# Nanobody substitutions against a STAS/SEC14 domain protein

The target is a STAS/SEC14 domain-containing protein from Bacteroidota.

Target sequence: MSQRIYPIFHKEKKIYFSDWTNLKTPEQALQVMTETSDFIVNLNQKNLLEIIDVKGSFATSDVLKSLKEINNKVKAFSKKKAFVGLTTAQRIILNGINVFSGTQIQGFDDLEEAKDWLVK

Starting nanobody, numbered sequentially along the chain: QVQLVESGGALVQPGGSLRLSCAASGFISSIKEMRWYRQAPGKEREWVAAIILRVNSTTYEDSVKGRFTISRDDARNTVYLQMNSLKPEDTAVYYCAANLNIRKYLSFSPEDVDHWGQGTQVTVSS

Structure prediction before any mutation:
């Protein structure tokens, strides 16, 4: 079984990488999002840097409503969160999510740009 | 099914440089992480550097930071260890390692390695 969330390092800073790629149903998306949030809660560390790779994944409005609830659950742990591989439509919705968060959230096309932004 | 072959070990003077290569063959599409370890005579095998291939994440043991660089050449299925400013305490057999899975909690223990190379000797001496 492939591990979907694990630590990586960039310029000596720890970043948690979450593989949300190729999620094709709301059920898959909810399961993976819940597994990620449970890991973050159980880790119980503050000021986390996170990358979420969503390439090839479809998001319905129901999935994004669930994301808002899950984000509220874990926002106390995150300092910065980067999404990689968002579609244009998904970027628009993500910008709306950022209005409601104390966490700095941004979208990137490129993984290296996301890593660089997180460690600034 | 994965074979790892190190090369490039040599005798060098203190302050010198050396590049080790690790060529991977066999079932290489499943490799997710490559690492370098070293073992000095009478010592336990120790972690030196790691790279997570999908995300190009590199990590180094403290004593080699700034002197050693791990890199990759995907066209040749090869990982390198560039070693600069070599010291006598860098003398060891250097081993390439490959892992098929990434652990959610960090562990660089040799027991967590899936595949080992045969090793290549690096000697730093006047």

All structures and effects described here are computed predictions, untested at the bench.

## The CDR2 and CDR3 contacts

The first design puts leucine in place of the nanobody's Arg54 (CDR2) and methionine in place of Leu106 (CDR3). Against the starting sequence, our initial reference, the predicted effect is strongly negative. Arg54 lies against the target's Phe17 and forms a salt bridge with its Asp53, while Leu106 covers target Pro7 and Phe9. The variant cannot be placed reliably. Losing the salt bridge is a plausible cause, though either substitution could contribute.

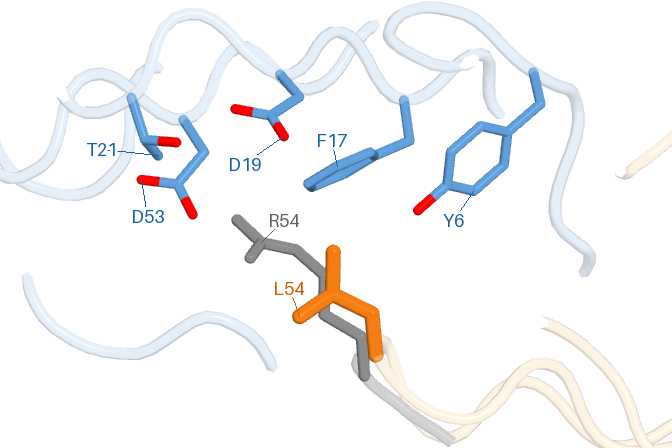
Leucine (orange) in place of Arg54 (gray), with target residues including Phe17, Asp19 and Asp53 in blue. Throughout, dashed lines are the polar contacts of just the one model drawn; the text goes by what most predictions agree on, which may be fewer bonds.

Next come glutamate in place of Asn56 and leucine in place of Ser57, both in CDR2. This is expected to be a much weaker binder. In the reference, Asn56 has a backbone hydrogen bond with target Lys115, and Ser57 touches target Ile8 while hydrogen bonding to the backbone of Phe9. No dependable binding geometry emerges, perhaps because leucine is bulkier than serine and lacks its hydroxyl.

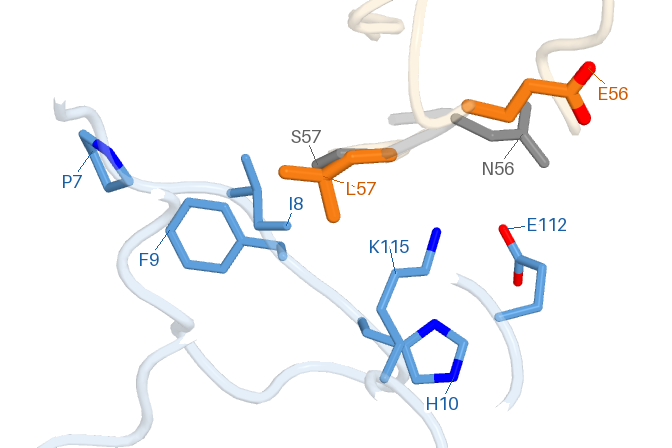
Glu56 and Leu57, overlaid on the reference pose, with target Ile8, Phe9, Glu112 and Lys115.

With arginine in place of Ile52 (CDR2) and threonine in place of Lys104 (CDR3), the predicted effect is sharply negative. The original side chains rest on the target's Tyr6 and Phe39, respectively. One substitution brings charge to a hydrophobic contact and the other shortens the reach, but the variant's placement is too uncertain to show which matters.

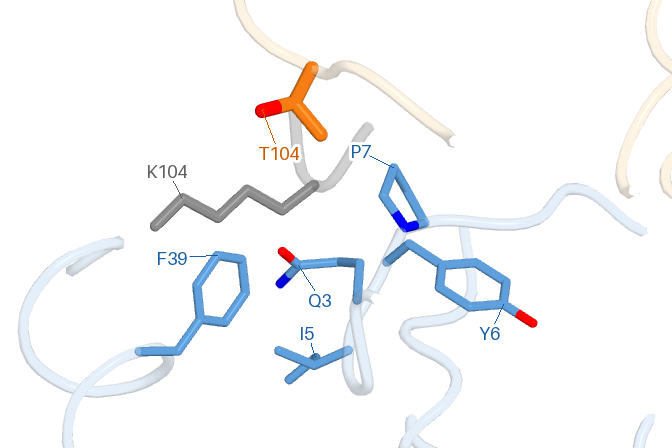
Threonine in place of Lys104, overlaid on the reference pose, with target Tyr6, Pro7 and Phe39.

Leucine in place of Thr58 (CDR2) is paired with valine in place of Leu106. The predicted effect is positive, and both carry forward into the new reference. Position 58 only grazes target Phe9 before and after, and Val106 meets target Pro7 and Phe9 just as leucine does. The contacts do not explain the gain, and neither substitution can be credited alone.

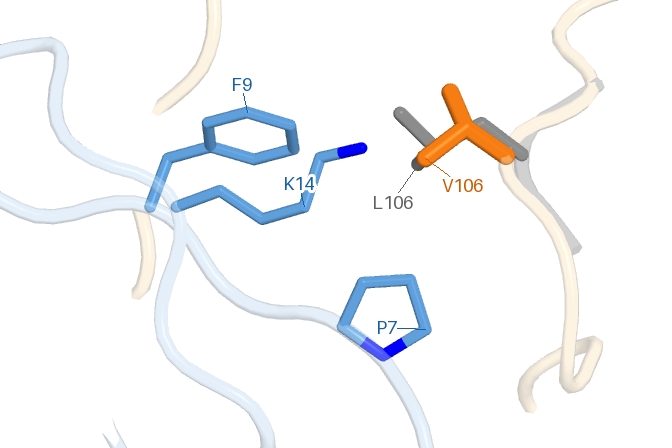
Valine in place of Leu106, with target Pro7, Phe9 and Lys14.

The following design has threonine back in place of Leu58 and arginine in place of Ile102 (CDR3). It is expected to bind far more weakly. Ile102 normally sits against target Tyr6, and the variant has no trustworthy pose. Since the starting nanobody docks with Thr58, the long, charged arginine is the likelier cause.

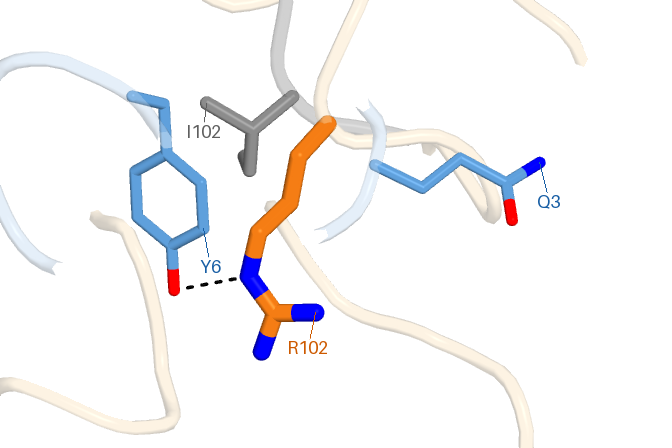
Arginine in place of Ile102, with target Gln3 and Tyr6.

## Around the target's Tyr6 and Ile8

Alanine in place of Ser57, on its own, has a negative predicted effect. Alanine still touches target Ile8, but the hydrogen bond to the Phe9 backbone disappears with the hydroxyl. The nanobody's Ile52 also shifts from target Tyr6 to Ile8. A small side chain apparently fits here, with the hydroxyl adding something beyond fit.

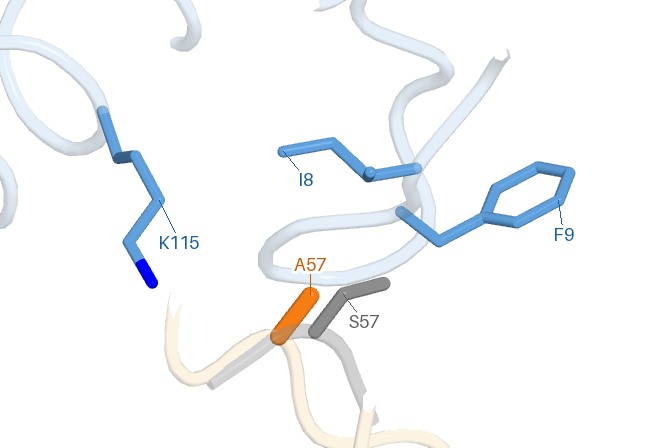
Alanine in place of Ser57, with target Ile8, Phe9 and Lys115.

In CDR1, leucine goes in place of Lys32. This design is expected to be a stronger binder and becomes the reference. Where lysine merely brushes target Ser2, leucine settles against Gln3 and Tyr6, probably because a nonpolar side chain suits the aromatic ring. Other loops engage further too: Ile52 reaches target Ile8, Ile102 reaches target Pro7, and Lys104 gains a backbone hydrogen bond with target Tyr16.

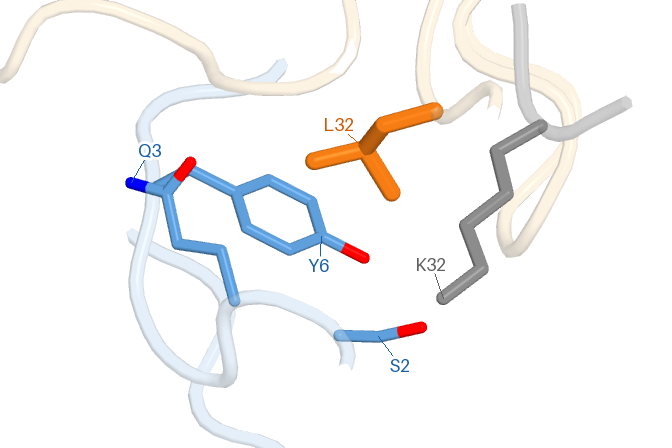
Leucine in place of Lys32, with target Ser2, Gln3 and Tyr6.

Leucine in place of Ser57 now appears alone, and the predicted effect is strongly negative. Serine's fit against target Ile8 and the Phe9 backbone gives way to a complex that cannot be modelled with confidence. Alanine also lacks the hydroxyl yet still docks, so bulk seems to be an additional problem.

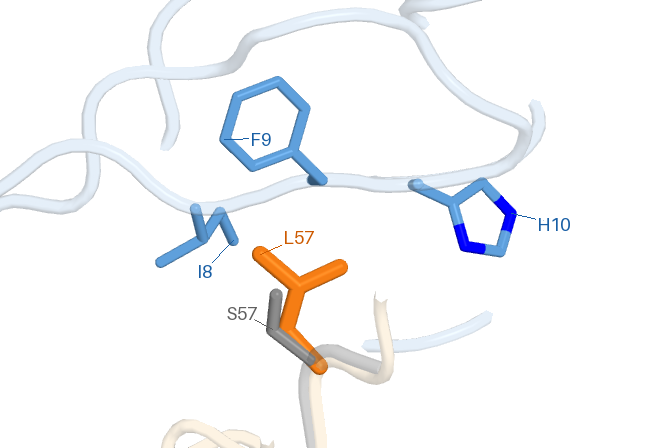
Leucine in place of Ser57, overlaid on the reference pose, with target Ile8, Phe9 and His10.

Another design takes tryptophan in place of both Ser57 and the CDR3 residue Arg103. Much weaker binding is expected. Arg103 only skims target Pro7, whereas Ser57 sits close enough to bond to the target's backbone. The variant's position is unresolved, but crowding at 57 would agree with the leucine result.

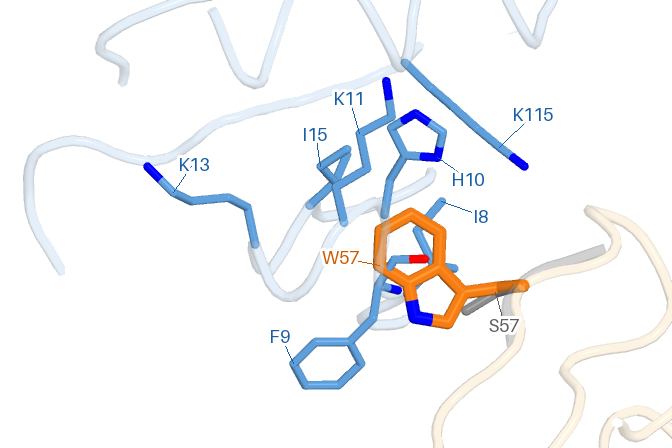
Tryptophan in place of Ser57, overlaid on the reference pose, with target Ile8, Phe9, His10 and Lys115.

## The target's strands and neighboring helix

Leucine in place of Arg54 returns, this time with methionine in place of Tyr105 (CDR3). The predicted effect is large and negative. In the current reference, Arg54 contacts target Phe17 and pairs with both Asp19 and Asp53, while Tyr105 leans on target Leu43 and hydrogen bonds to its backbone. Neither design containing Leu54 docks convincingly, which suggests that the acidic patch favors a positive charge, although that substitution is never isolated.

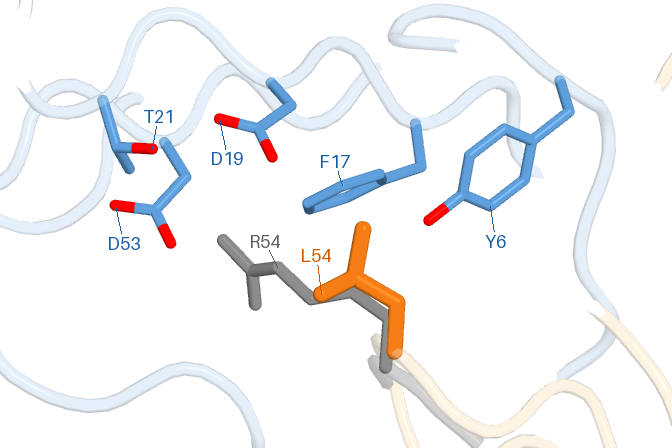
Leucine in place of Arg54, overlaid on the reference pose, with target Phe17, Asp19 and Asp53.

Threonine in place of Ser57 is expected to give a much weaker binder. Threonine touches target Ile8 and Phe9, but hydrogen bonds to Lys115 instead of the Phe9 backbone. In CDR3, Lys104 and Tyr105 lose their hydrogen bonds to target Tyr16 and Leu43. Keeping a hydroxyl is apparently insufficient: the extra methyl group may redirect it and shift the nanobody.

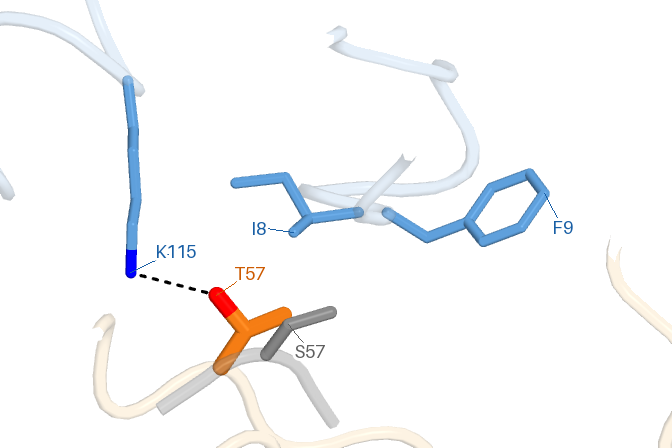
Threonine in place of Ser57, with target Ile8, Phe9 and Lys115.

For methionine in place of both Leu58 and Val106, the predicted effect is strongly negative. Met58 makes no lasting contact, and Met106 keeps target Phe9 but gives up Pro7. Elsewhere, Leu32 leaves target Tyr6, and target Leu43 loses its contact with Lys104 and its hydrogen bond with Tyr105. Long, flexible side chains may seat these loops less well than branched ones.

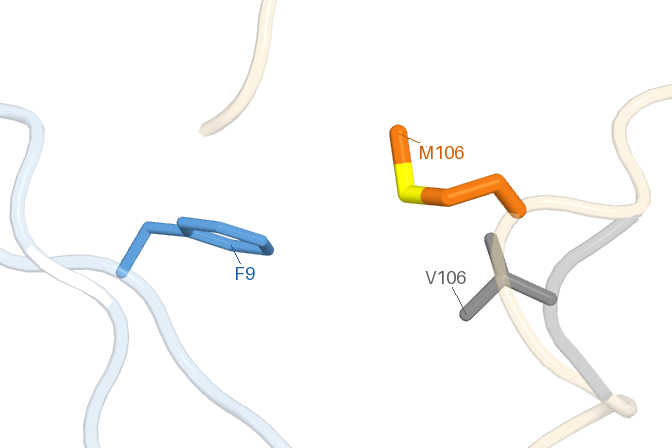
Methionine in place of Val106, with target Phe9 and the reference nanobody overlaid on the new pose.

Tryptophan in place of Ser57 is then combined with leucine in place of Arg103. The design is expected to be a far weaker binder. It replaces the serine that bonds to target Phe9 and the arginine at the edge of target Pro7, and yields no reliable complex. The same result with two different residues at 103 points toward the shared Trp57.

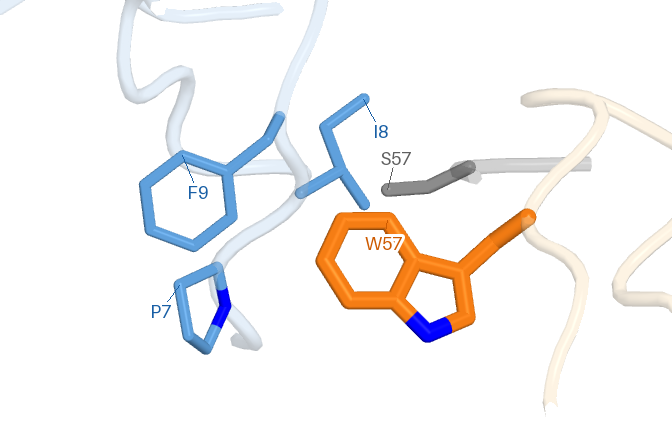
Tryptophan in place of Ser57, with target Pro7, Ile8 and Phe9.

## From the target's N-terminus to Leu43

In CDR3, glutamine in place of Asn101 accompanies leucine in place of Ile102. The predicted effect is strongly negative. Gln101 makes fuller contact with target Gln3, and Asn56 regains a backbone hydrogen bond with target Lys115. Leu102 retains the backbone bond to target Gln3 and the contact with Tyr6, but loses Pro7. Leu32 also slips off target Tyr6, and Tyr105 loses its bond to target Leu43. Side-chain shape at 102 may matter as well as hydrophobicity.

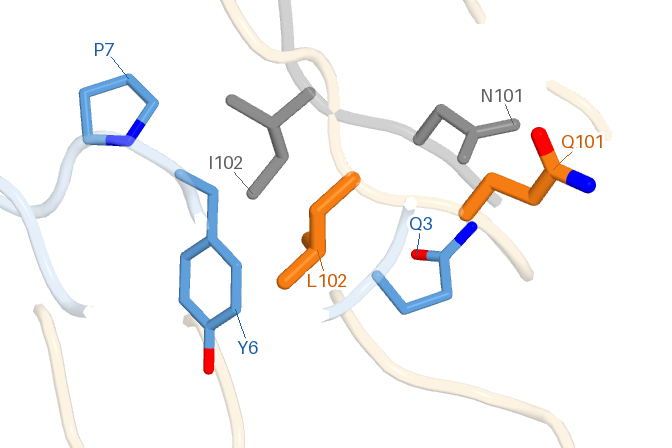
Gln101 and Leu102 in place of Asn101 and Ile102, with target Gln3, Tyr6 and Pro7.

With serine in place of Lys104 as the only substitution, a much weaker binder is expected. Lysine lies along target Phe39 and Leu43 and has a backbone hydrogen bond with Tyr16, whereas serine holds no stable contact. Tyr105 comes away from target Leu43 and Val106 from target Pro7, which contacts gained by Asn56 and Thr59 do not offset. Lysine's long hydrocarbon stem probably helps anchor this stretch of CDR3.

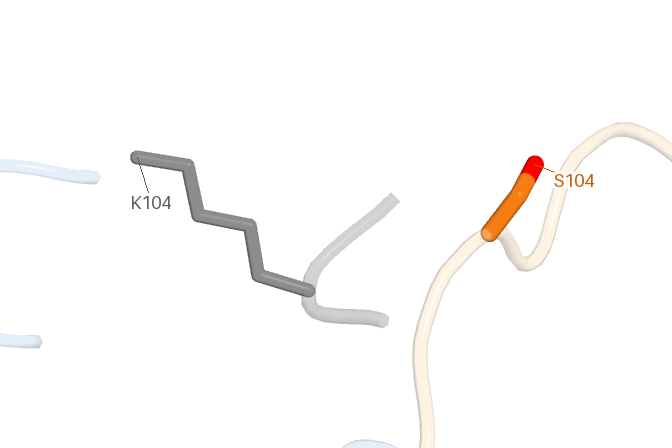
Serine in place of Lys104, with the reference nanobody overlaid on the new pose and no target residue near enough to draw.

Asparagine in place of Leu32, together with glutamine in place of Asn56, has a large negative predicted effect. Position 56 stays at the fringe of target Lys115, but Asn32 loses leucine's hold on target Gln3 and Tyr6. Ile52 loses target Ile8, and Ile102 loses target Pro7 and its bond to Gln3, although Lys104 now touches that glutamine. This partly reverses the gains seen with Leu32, suggesting that position 32 is the main cause.

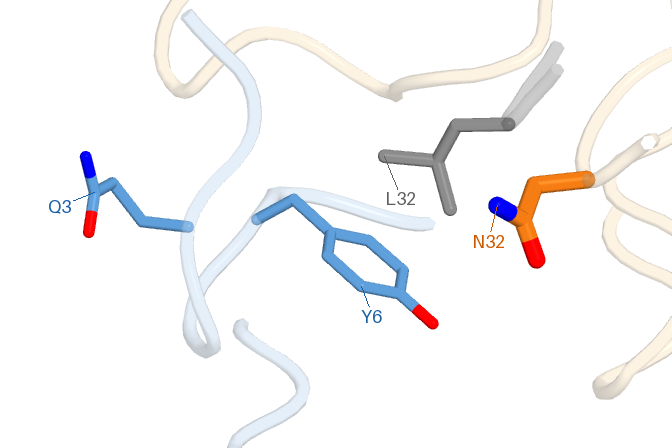
Asparagine in place of Leu32, with target Gln3 and Tyr6.

Tyrosine in place of Ile102 comes with glycine in place of Lys104, and binding is expected to be far weaker. Tyr102 still covers target Tyr6 and Pro7 but lacks the backbone bond to Gln3. Gly104 has no persistent contact, Tyr105 releases target Leu43, and Val106 releases target Phe9. The resemblance to Ser104 suggests that removing the lysine explains much of the loss.

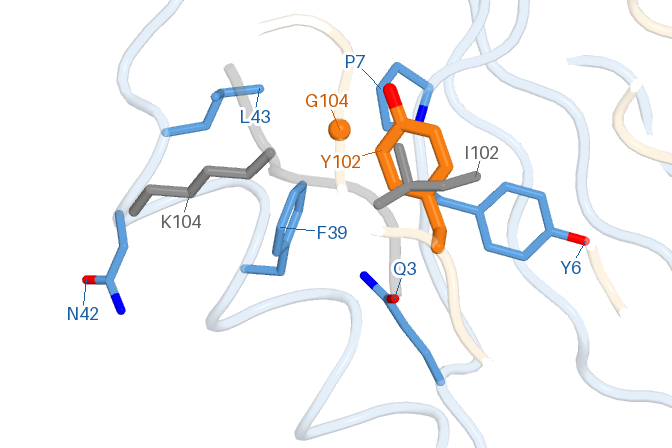
Tyr102 and Gly104 in place of Ile102 and Lys104, with target Tyr6, Pro7, Phe39 and Leu43.

With glutamine in place of Leu32 and aspartate in place of Tyr105, the predicted effect is strongly negative. Neither new residue stays engaged, so position 32 gives up target Gln3 and Tyr6, and position 105 gives up target Leu43. Ile102 also loses target Pro7, and Lys104 loses target Tyr16 and Leu43. Both substitutions exchange nonpolar surface for groups that favor water, so both may contribute.

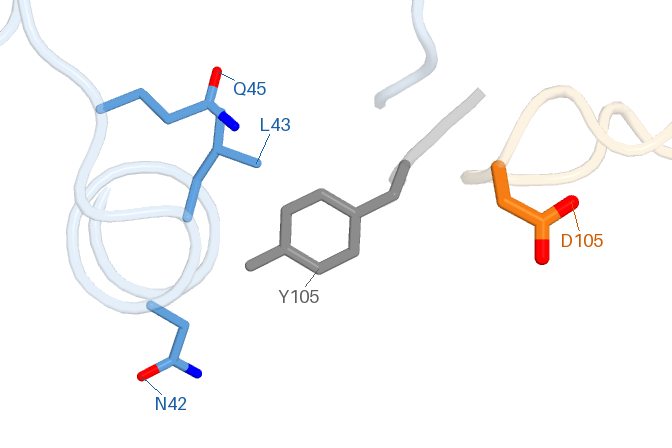
Aspartate in place of Tyr105, with target Asn42, Leu43 and Gln45.

## The interface as a whole

The best design has leucine in place of Lys32, leucine in place of Thr58 and valine in place of Leu106. It is expected to be a much stronger binder than the starting nanobody, and its interface is modelled with confidence.

Final sequence: QVQLVESGGALVQPGGSLRLSCAASGFISSILEMRWYRQAPGKEREWVAAIILRVNSLTYEDSVKGRFTISRDDARNTVYLQMNSLKPEDTAVYYCAANLNIRKYVSFSPEDVDHWGQGTQVTVSS

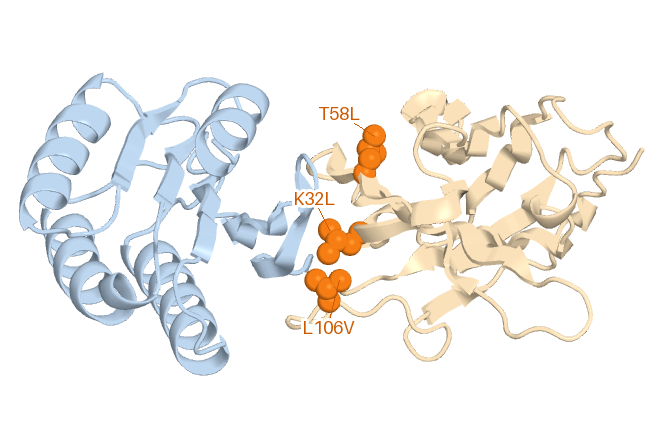
The final complex, with the target in pale blue, the nanobody in pale orange, and Leu32, Leu58 and Val106 as orange spheres.

The predictions favor branched hydrophobic side chains along the target's strand from Tyr6 to Phe9, supplied by the nanobody's Leu32, Ile52, Val55, Ile102 and Val106. Of these, only Leu32 is supported by a single substitution. Val55, which also meets target Phe17, Leu111 and Lys115, is never varied, and neither is framework Lys65, which pairs with target Glu12.

They also favor serine at nanobody position 57, small and able to bond to the target's Phe9 backbone, and a long side chain such as lysine at 104 to reach target Phe39 and Leu43. Paired substitutions give less direct support for keeping Arg54 beside target Asp19 and Asp53, and Tyr105 against target Leu43.

On the nanobody, the predictions argue most clearly against added bulk at 57, even threonine's, and short residues at 104. Polar or charged residues at 32 also fare poorly, as do designs that put charge on the hydrophobic contacts at 52, 102 or 105, or remove it from 54.